A minibinder for a cysteine hydrolase family protein

How does a small protein hold on to a surface that is partly greasy, partly bare backbone and edged with charge? Nonpolar side chains need to be covered, yet any polar group covered along with them gives up its water and needs a new partner. That was the problem posed by our target, a cysteine hydrolase family protein from Paenibacillaceae. Nothing here rests on a binding measurement, since every structure and every effect was predicted.

The target sequence: MFIPQIEVDAKDIVVKKEFSNAFWHTELEQILNGNGVELAIIAGFAAEQCVLFTYNGALERGFKAVMLQNGIISSKDDVIHTTYRDRDLISDPVIAFLVGA

The starting binder, of 93 residues: GFAGFFANFDEDNPLASLIEYRNFLSENQELFQSGEAKSMVELLRKLGVEDFDEDDAFDILSSLLEGVIVYNKKTKRLKIIPPPFKKYADLLQ

Predicted complex (target, then binder):
Amino acid sequence: MFIPQIEVDAKDIVVKKEFSNAFWHTELEQILNGNGVELAIIAGFAAEQCVLFTYNGALERGFKAVMLQNGIISSKDDVIHTTYRDRDLISDPVIAFLVGA
Amino acid sequence: GFAGFFANFDEDNPLASLIEYRNFLSENQELFQSGEAKSMVELLRKLGVEDFDEDDAFDILSSLLEGVIVYNKKTKRLKIIPPPFKKYADLLQ
Repeated sequence: MFIPQIEVDAKDIVVKKEFSNAFWHTELEQILNGNGVELAIIAGFAAEQCVLFTYNGALERGFKAVMLQNGIISSKDDVIHTTYRDRDLISDPVIAFLVGA
Repeated sequence: GFAGFFANFDEDNPLASLIEYRNFLSENQELFQSGEAKSMVELLRKLGVEDFDEDDAFDILSSLLEGVIVYNKKTKRLKIIPPPFKKYADLLQ
């Protein structure tokens, strides 16, 4: 199975990332509060950078935050192990329970 | 269109969408782990991204793969807020 591809105009999405925290200088917090969200699940690359900073950004703003098990990755292999040791994760069985699957 | 996993997230079948995301990570683990710019470029091209500055490849890839998935306990549904969060907030209005 391969990841589905959607054609993307690179000029529309090629923006140099200025901040690692998805909440900082964005409307993300307002969007989540406006929808009554209490739990945020963070995934992505890299586990020790944007993922970690966004995870912490959610916690500092009062949300429950977990990282997606097997949904974080890094160029530094030891980072994944230490992240699983030190941070809150969510697994598929818990997600299945939450969504009634 | 946008080639990121999180733009294709199926709210009616969220577990399958998460499996596809994880499969992309595991199938390309060596490219992610290399830390080399050429590997980041290859990952972007696998995601359908073209015409970018190779010096920006890591930042673009990190932005495309960043996912904030939210759970609504009243509806028992997952929803994704795709990056860049500022642009997509206007679309949700």

In the starting model, the binder's first strand paired with the target's strand through backbone hydrogen bonds to Leu39, Ile41 and Ala43. The binder's first helix lay across the target's Leu68, Gly71 and Ile73, while side chains from three binder helices gathered around the target's Phe45. A second binder strand reached the target's Leu28 and Val99. Each mutant carried one swap and was compared with the best design so far.

Mutant 1. Leu78Ile, in the binder's second strand, was computed to be about neutral. Leucine had rested against the target's Val99, and isoleucine kept that contact while also reaching Ile95. The two side chains are equally large and both nonpolar, so either could plausibly cover this patch of target helix. The starting design stayed in place.

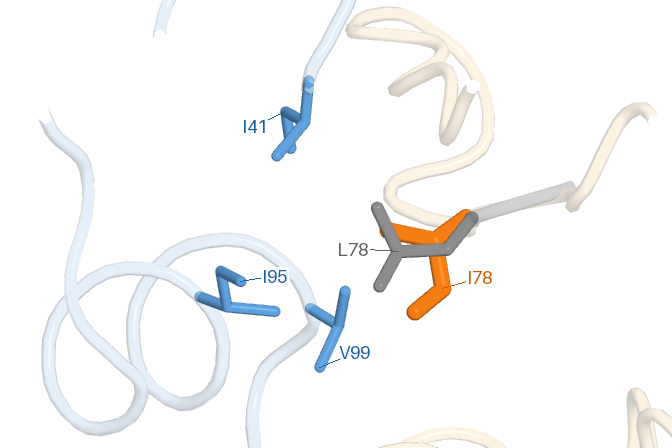
Leu78Ile near the target's Ile41, Ile95 and Val99, with the old side chain in gray, the new one in orange and target residues in blue. In every panel, a dashed line is a polar contact in that particular model; the text goes by what most predictions agree on, which may be fewer bonds.

Mutant 2. Lys76Ile, in the same strand, made no clear computed difference and was set aside. Lysine had only grazed the target's Leu98 and Val99, whereas isoleucine lay against Asn35 in a shifted complex. The binder gained contacts, including a hydrogen bond from its Asn72 to the backbone of the target's Asn35, but lost others, including the salt bridge from its Lys73 to the target's Glu38. Gains and losses may simply have cancelled.

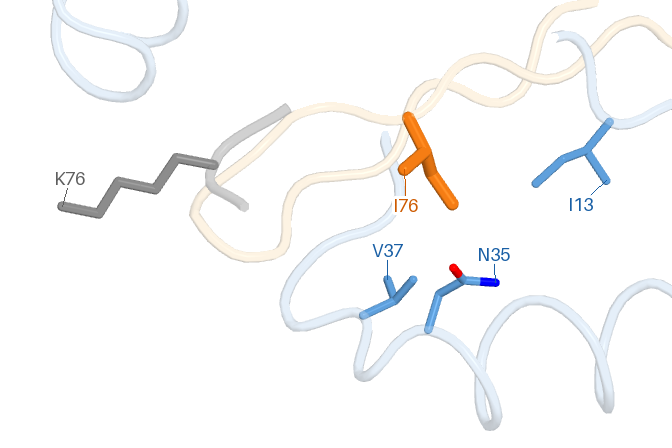
Lys76Ile with the target's Ile13, Asn35 and Val37, the old binder overlaid on the new pose.

Mutant 3. Leu78Arg was computed to be unfavorable, so leucine stayed. Arginine still touched the target's Val99, and the binder moved enough to pick up a few contacts elsewhere. The contacts alone did not explain the loss. A likely reason is that this nonpolar patch, which had accepted both leucine and isoleucine, offered nothing to compensate a charged group for losing water.

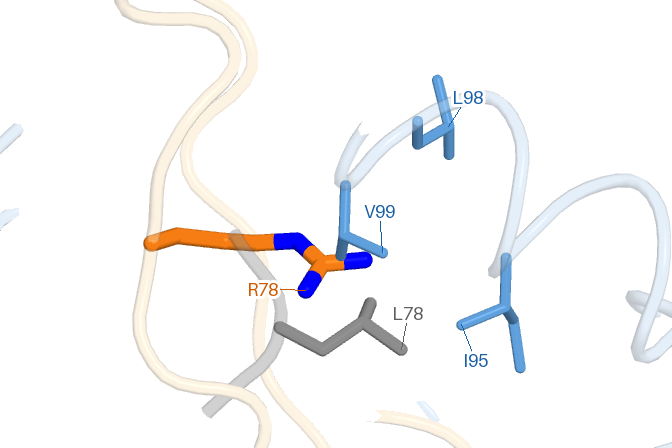
Leu78Arg with the target's Ile95, Leu98 and Val99, the old binder overlaid on the new pose.

Mutant 4. Tyr21Asp, in the binder's first helix, was computed to be strongly unfavorable and was discarded. Tyrosine had lain against the target's Ala43 and Gly71 and made hydrogen bonds to the backbone of Gly44 and Gly71. Aspartate did none of this, merely brushing the target's Gln5 as the binder repositioned. Small residues such as glycine and alanine leave room for a ring to approach the backbone, and a short, charged side chain probably could neither fill that room nor tolerate burial there.

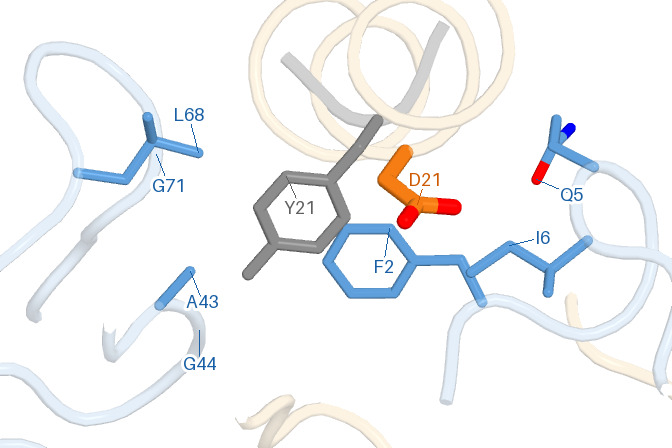
Tyr21Asp with target residues including Gln5, Ala43, Gly44, Leu68 and Gly71.

Mutant 5. For Ile60Val, in the binder's third helix, the computed effect was neutral. Isoleucine had made no lasting contact with the target, and the smaller valine came only just within reach of Val14 and Lys16. A salt bridge appeared between the binder's Asp56 and the target's Lys16, but without evident benefit, and the swap was not kept.

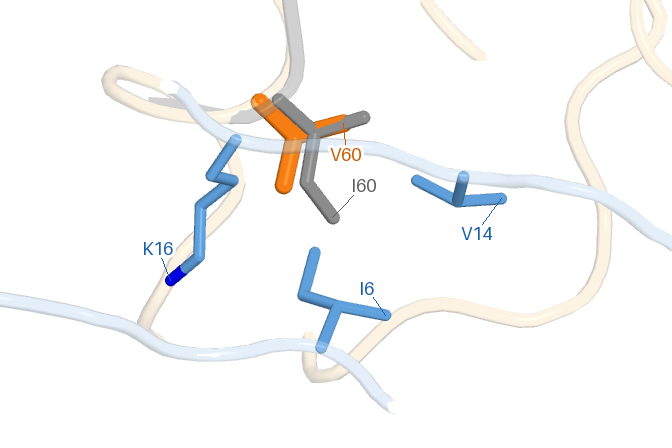
Ile60Val near the target's Ile6, Val14 and Lys16.

Mutant 6. Ser62Ala, also in the third helix, was computed to be favorable and gave a new best design so far. Serine had both touched the target's Phe45 and made a hydrogen bond to its backbone. Alanine kept only the nonpolar contact, and the binder settled a little differently. Why would giving up a hydrogen bond help? Perhaps the bond had not repaid the cost of taking a hydroxyl out of water, while a methyl group suited the aromatic neighbor. Alanine also favors a helix more than serine does.

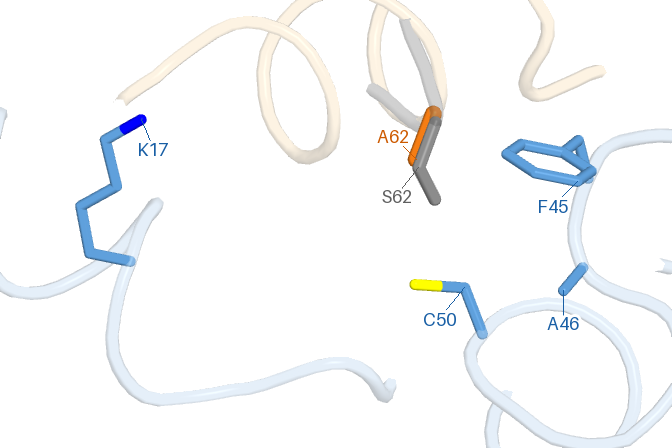
Ser62Ala with the target's Lys17, Phe45, Ala46 and Cys50.

Mutant 7. Pro83Val, in the loop after the binder's second strand, was computed to be favorable, and it was carried forward with Ala62. Proline had found no stable partner, whereas valine met the target's Lys17 and Ala22. The whole binder adjusted: its Leu18, Leu25 and Gln29 gained contacts with the target's Ile95, Gly44 and Ile73, respectively, while its Tyr21 lost both backbone hydrogen bonds. The benefit may have come from the added nonpolar contact, from freeing the backbone of proline's ring, or from the wider rearrangement.

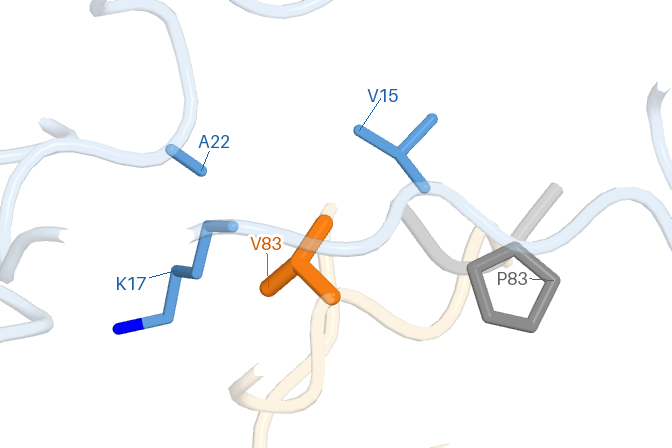
Pro83Val with the target's Val15, Lys17 and Ala22, the old binder overlaid on the new pose.

Mutant 8. Asp53Glu, in a binder loop, was computed to be neutral and was not retained. Neither residue held any persistent contact with the target. Lengthening a side chain by one carbon while keeping its charge, away from the interface, would be expected to matter little.

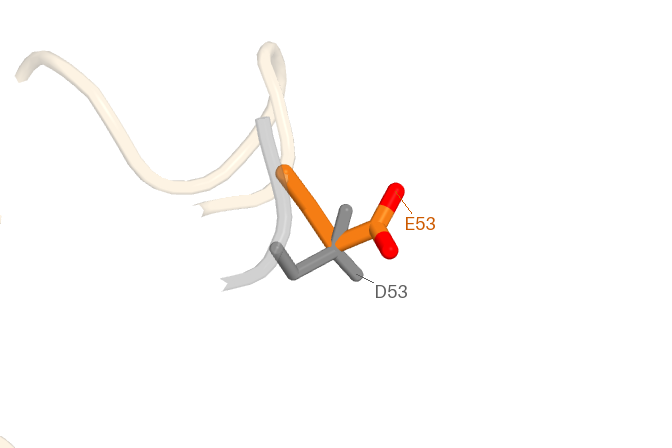
Asp53Glu, with no target residue close enough to be drawn.

Mutant 9. With Gln33Lys, in the binder's first helix, the prediction was essentially unchanged. Glutamine had leaned on the target's Ser75, and lysine instead formed a salt bridge with Asp77. Charge pairs at the rim of an interface compete with water and often yield little, which may have been the case here. Glutamine stayed.

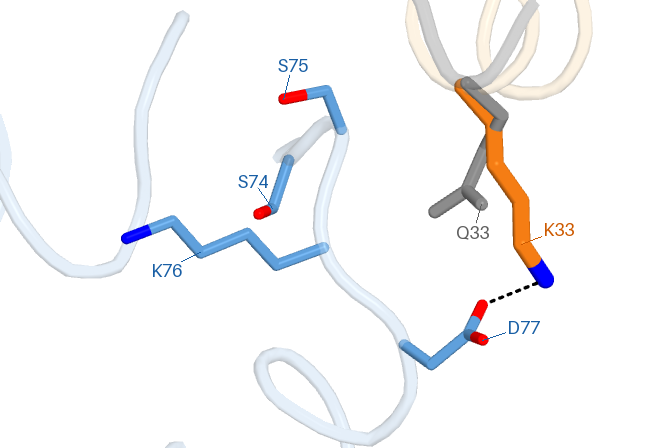
Gln33Lys with the target's Ser74, Ser75, Lys76 and Asp77.

Mutant 10. Val83Ile was computed to be neither favorable nor unfavorable, and valine remained. Isoleucine kept the contact with the target's Ala22 but not that with Lys17, and the binder's Leu15 came away from the target's Ile95. Either branched, nonpolar residue seemed to serve in this loop, which suggested that touching Lys17 was not essential.

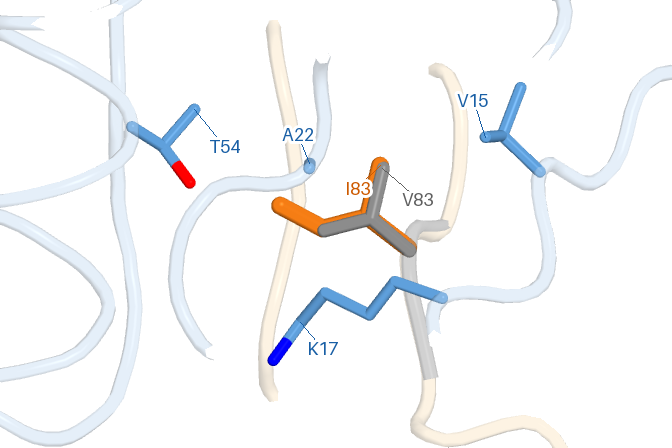
Val83Ile with the target's Val15, Lys17, Ala22 and Thr54.

Mutant 11. Pro82Met, in the binder's second strand, came out as neutral in the computation. Proline had touched the target's Val14 and shared a backbone hydrogen bond with Val15. Methionine preserved both, reached Asp12 and added a backbone hydrogen bond with Ile13, as a residue with a free amide hydrogen can. Contacts along the binder's first helix were reshuffled, possibly offsetting that gain, and the swap was dropped.

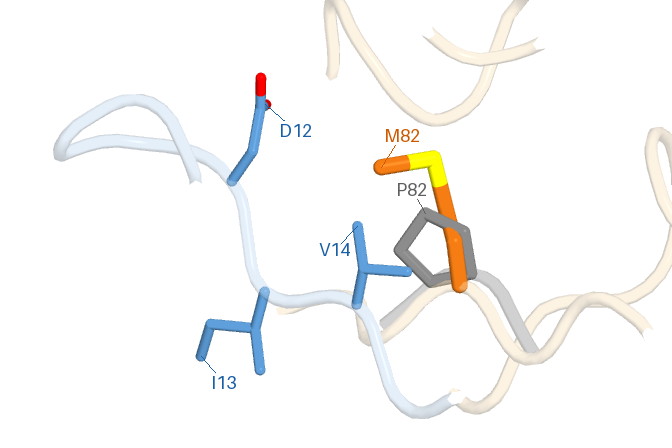
Pro82Met with the target's Asp12, Ile13 and Val14.

Mutant 12. No real change was computed for Lys86Tyr, in the loop following that strand. Lysine had lain along the target's Lys16 and Glu18, with a salt bridge to the latter. Tyrosine gave up the salt bridge but covered Lys17 as well, and the backbone hydrogen bond to Lys17 survived. That backbone pairing may have mattered more than the side chain. Lysine was kept.

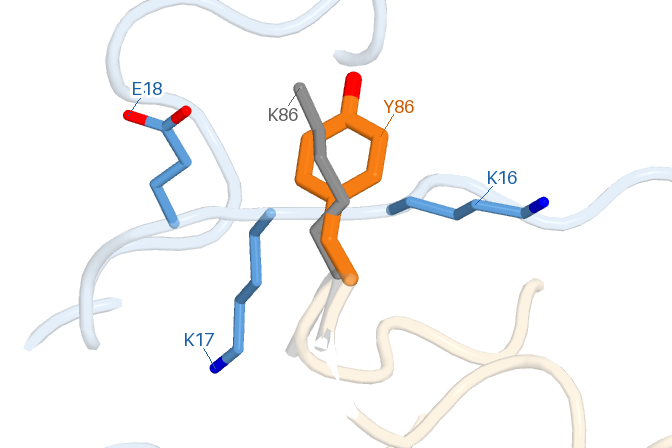
Lys86Tyr with the target's Lys16, Lys17 and Glu18.

Mutant 13. Leu25Tyr, in the binder's first helix, was computed to be roughly neutral and went no further. Leucine had fitted against the target's Gly44, Gly71 and Ile73, of which tyrosine retained only Ile73. Nearby, the binder's Tyr21 left the target's Ala43 but regained a hydrogen bond to Gly44. The helix apparently accommodated the larger ring by trading contacts.

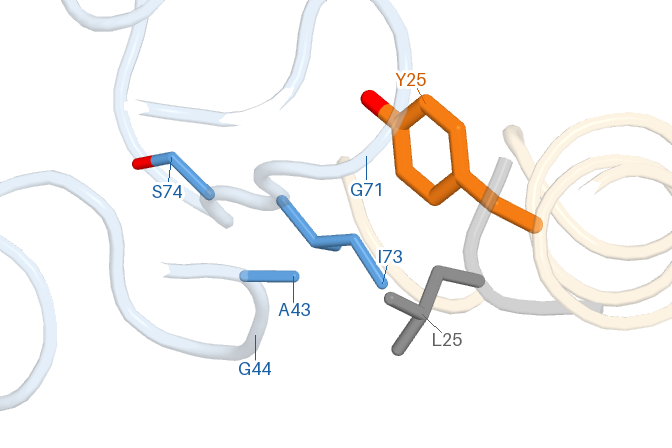
Leu25Tyr with the target's Ala43, Gly44, Gly71, Ile73 and Ser74.

Mutant 14. Lys76Tyr left the computed standing about level, and it was not adopted. Like lysine, tyrosine only skimmed the target's Leu98 and Val99. Elsewhere, the binder's Tyr21 recovered its hydrogen bonds while its Gln29 lost hold of the target's Ile73 and Ser74. With charged, aliphatic and aromatic residues all faring alike, position 76 appeared to contribute little.

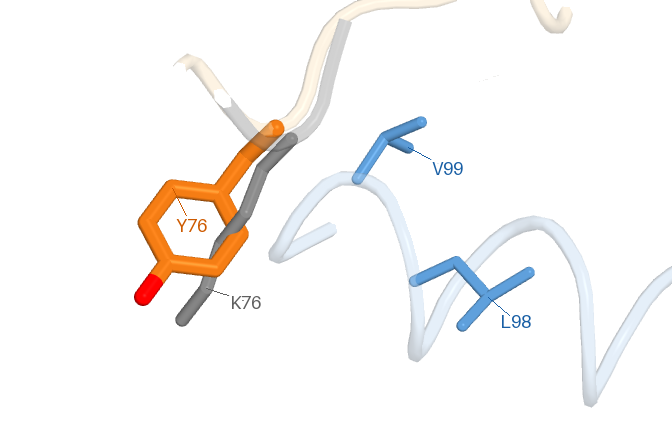
Lys76Tyr near the target's Leu98 and Val99.

Mutant 15. Met40Pro, in the binder's second helix, was computed to be favorable and joined Ala62 and Val83 in the best design so far. Methionine had touched the target's Phe45 in the starting model but no longer did so reliably, and proline restored that contact. The binder's Leu25, Gln29 and Phe32 also gained contacts with the target's Ala43, Ile80 and Ser74, respectively, while its Leu15 and Val83 each lost one. Proline often disrupts helices, but its compact ring can sit well against an aromatic face, which may explain the result.

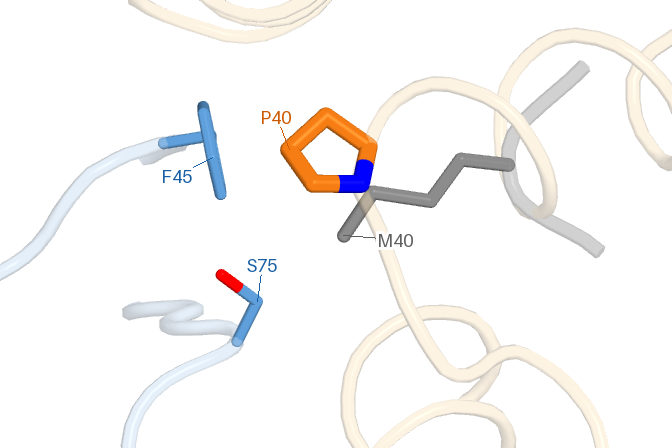
Met40Pro with the target's Phe45 and Ser75, the old binder overlaid on the new pose.

Mutant 16. Gln29His, in the binder's first helix, was computed to make little difference, so glutamine stayed. Both residues lay against the target's Ile73 and Ile80 and made a hydrogen bond to the backbone of Ser74. Histidine is similar in size and also carries a hydrogen bond donor, so it could probably do the same job.

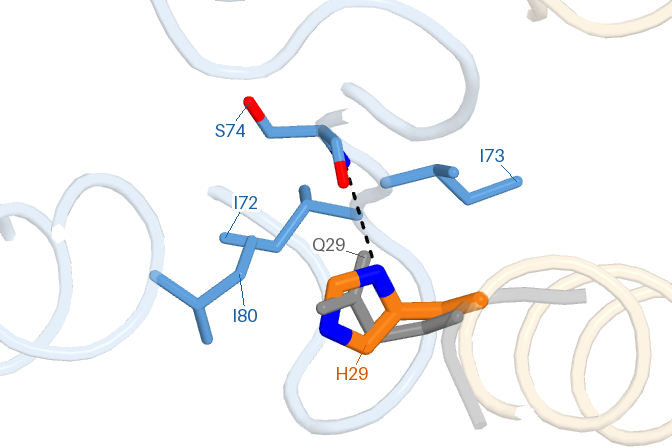
Gln29His with the target's Ile72, Ile73, Ser74 and Ile80.

Mutant 17. The computed effect of Leu18His, in the same helix, was neutral, and leucine was retained. Leucine had touched the target's Ile95. Histidine did too, adding a contact with Leu68 and a hydrogen bond to Asp92. The new bond may only have repaid the cost of placing a polar ring among nonpolar neighbors.

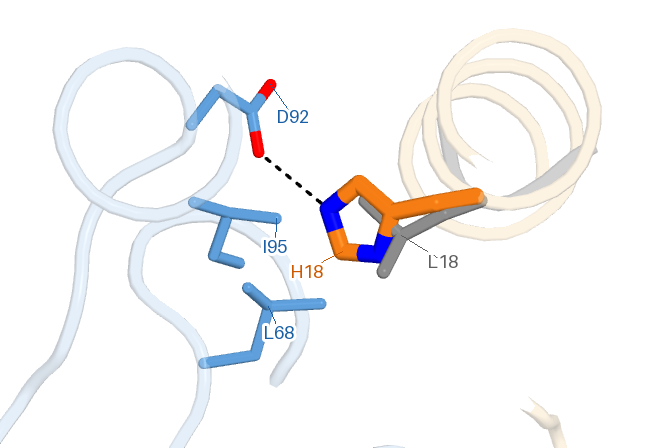
Leu18His with the target's Leu68, Asp92 and Ile95.

The best design overall combined Ser62Ala, Pro83Val and Met40Pro. It was computed to be far more favorable than the start, and its interface was predicted with confidence.

Its sequence: GFAGFFANFDEDNPLASLIEYRNFLSENQELFQSGEAKSPVELLRKLGVEDFDEDDAFDILASLLEGVIVYNKKTKRLKIIPVPFKKYADLLQ

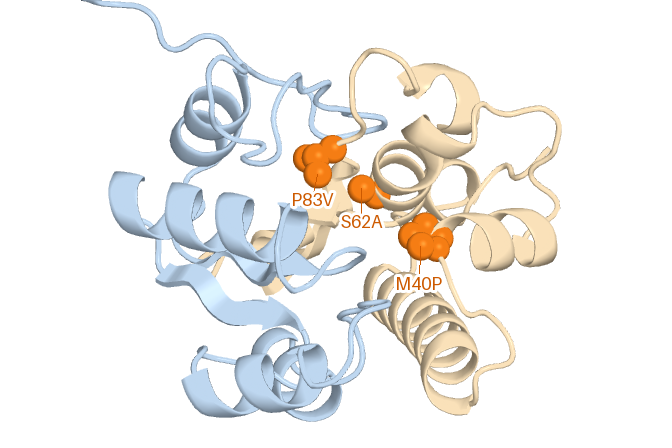
The whole final complex, with the target in pale blue, the binder in pale orange and the side chains that differ from the start as orange spheres.

So what did this target want? The predictions favored nonpolar cover for its Phe45, supplied by the binder's Phe32, Pro40, Phe58, Leu61, Ala62 and Leu65, with alanine preferred to serine at 62 and proline to methionine at 40. They favored tyrosine over aspartate at binder position 21, beside the target's Ala43, even though the final model lacked its hydrogen bonds. Leucine or isoleucine suited position 78, facing the target's Ile95 and Val99, and valine or isoleucine suited position 83, facing Ala22. At position 29, glutamine or histidine could bond to the backbone of the target's Ser74.

Backbone pairing also carried the modelled interface, from the binder's Gly67 and Ile69 to the target's Ala43 and Ile41, and from its Pro82, Pro84 and Lys86 to the target's Val15 and Lys17. The binder's Arg22 and Lys73 formed salt bridges with the target's Asp92 and Glu38, though neither position was varied. The swaps to avoid were those that put a charge in place of a ring or nonpolar side chain at 21 or 78. Extra salt bridges and hydrogen bonds around the edges brought no predicted gain, and the improvements came from small, nonpolar side chains set against the target's Phe45 and Ala22.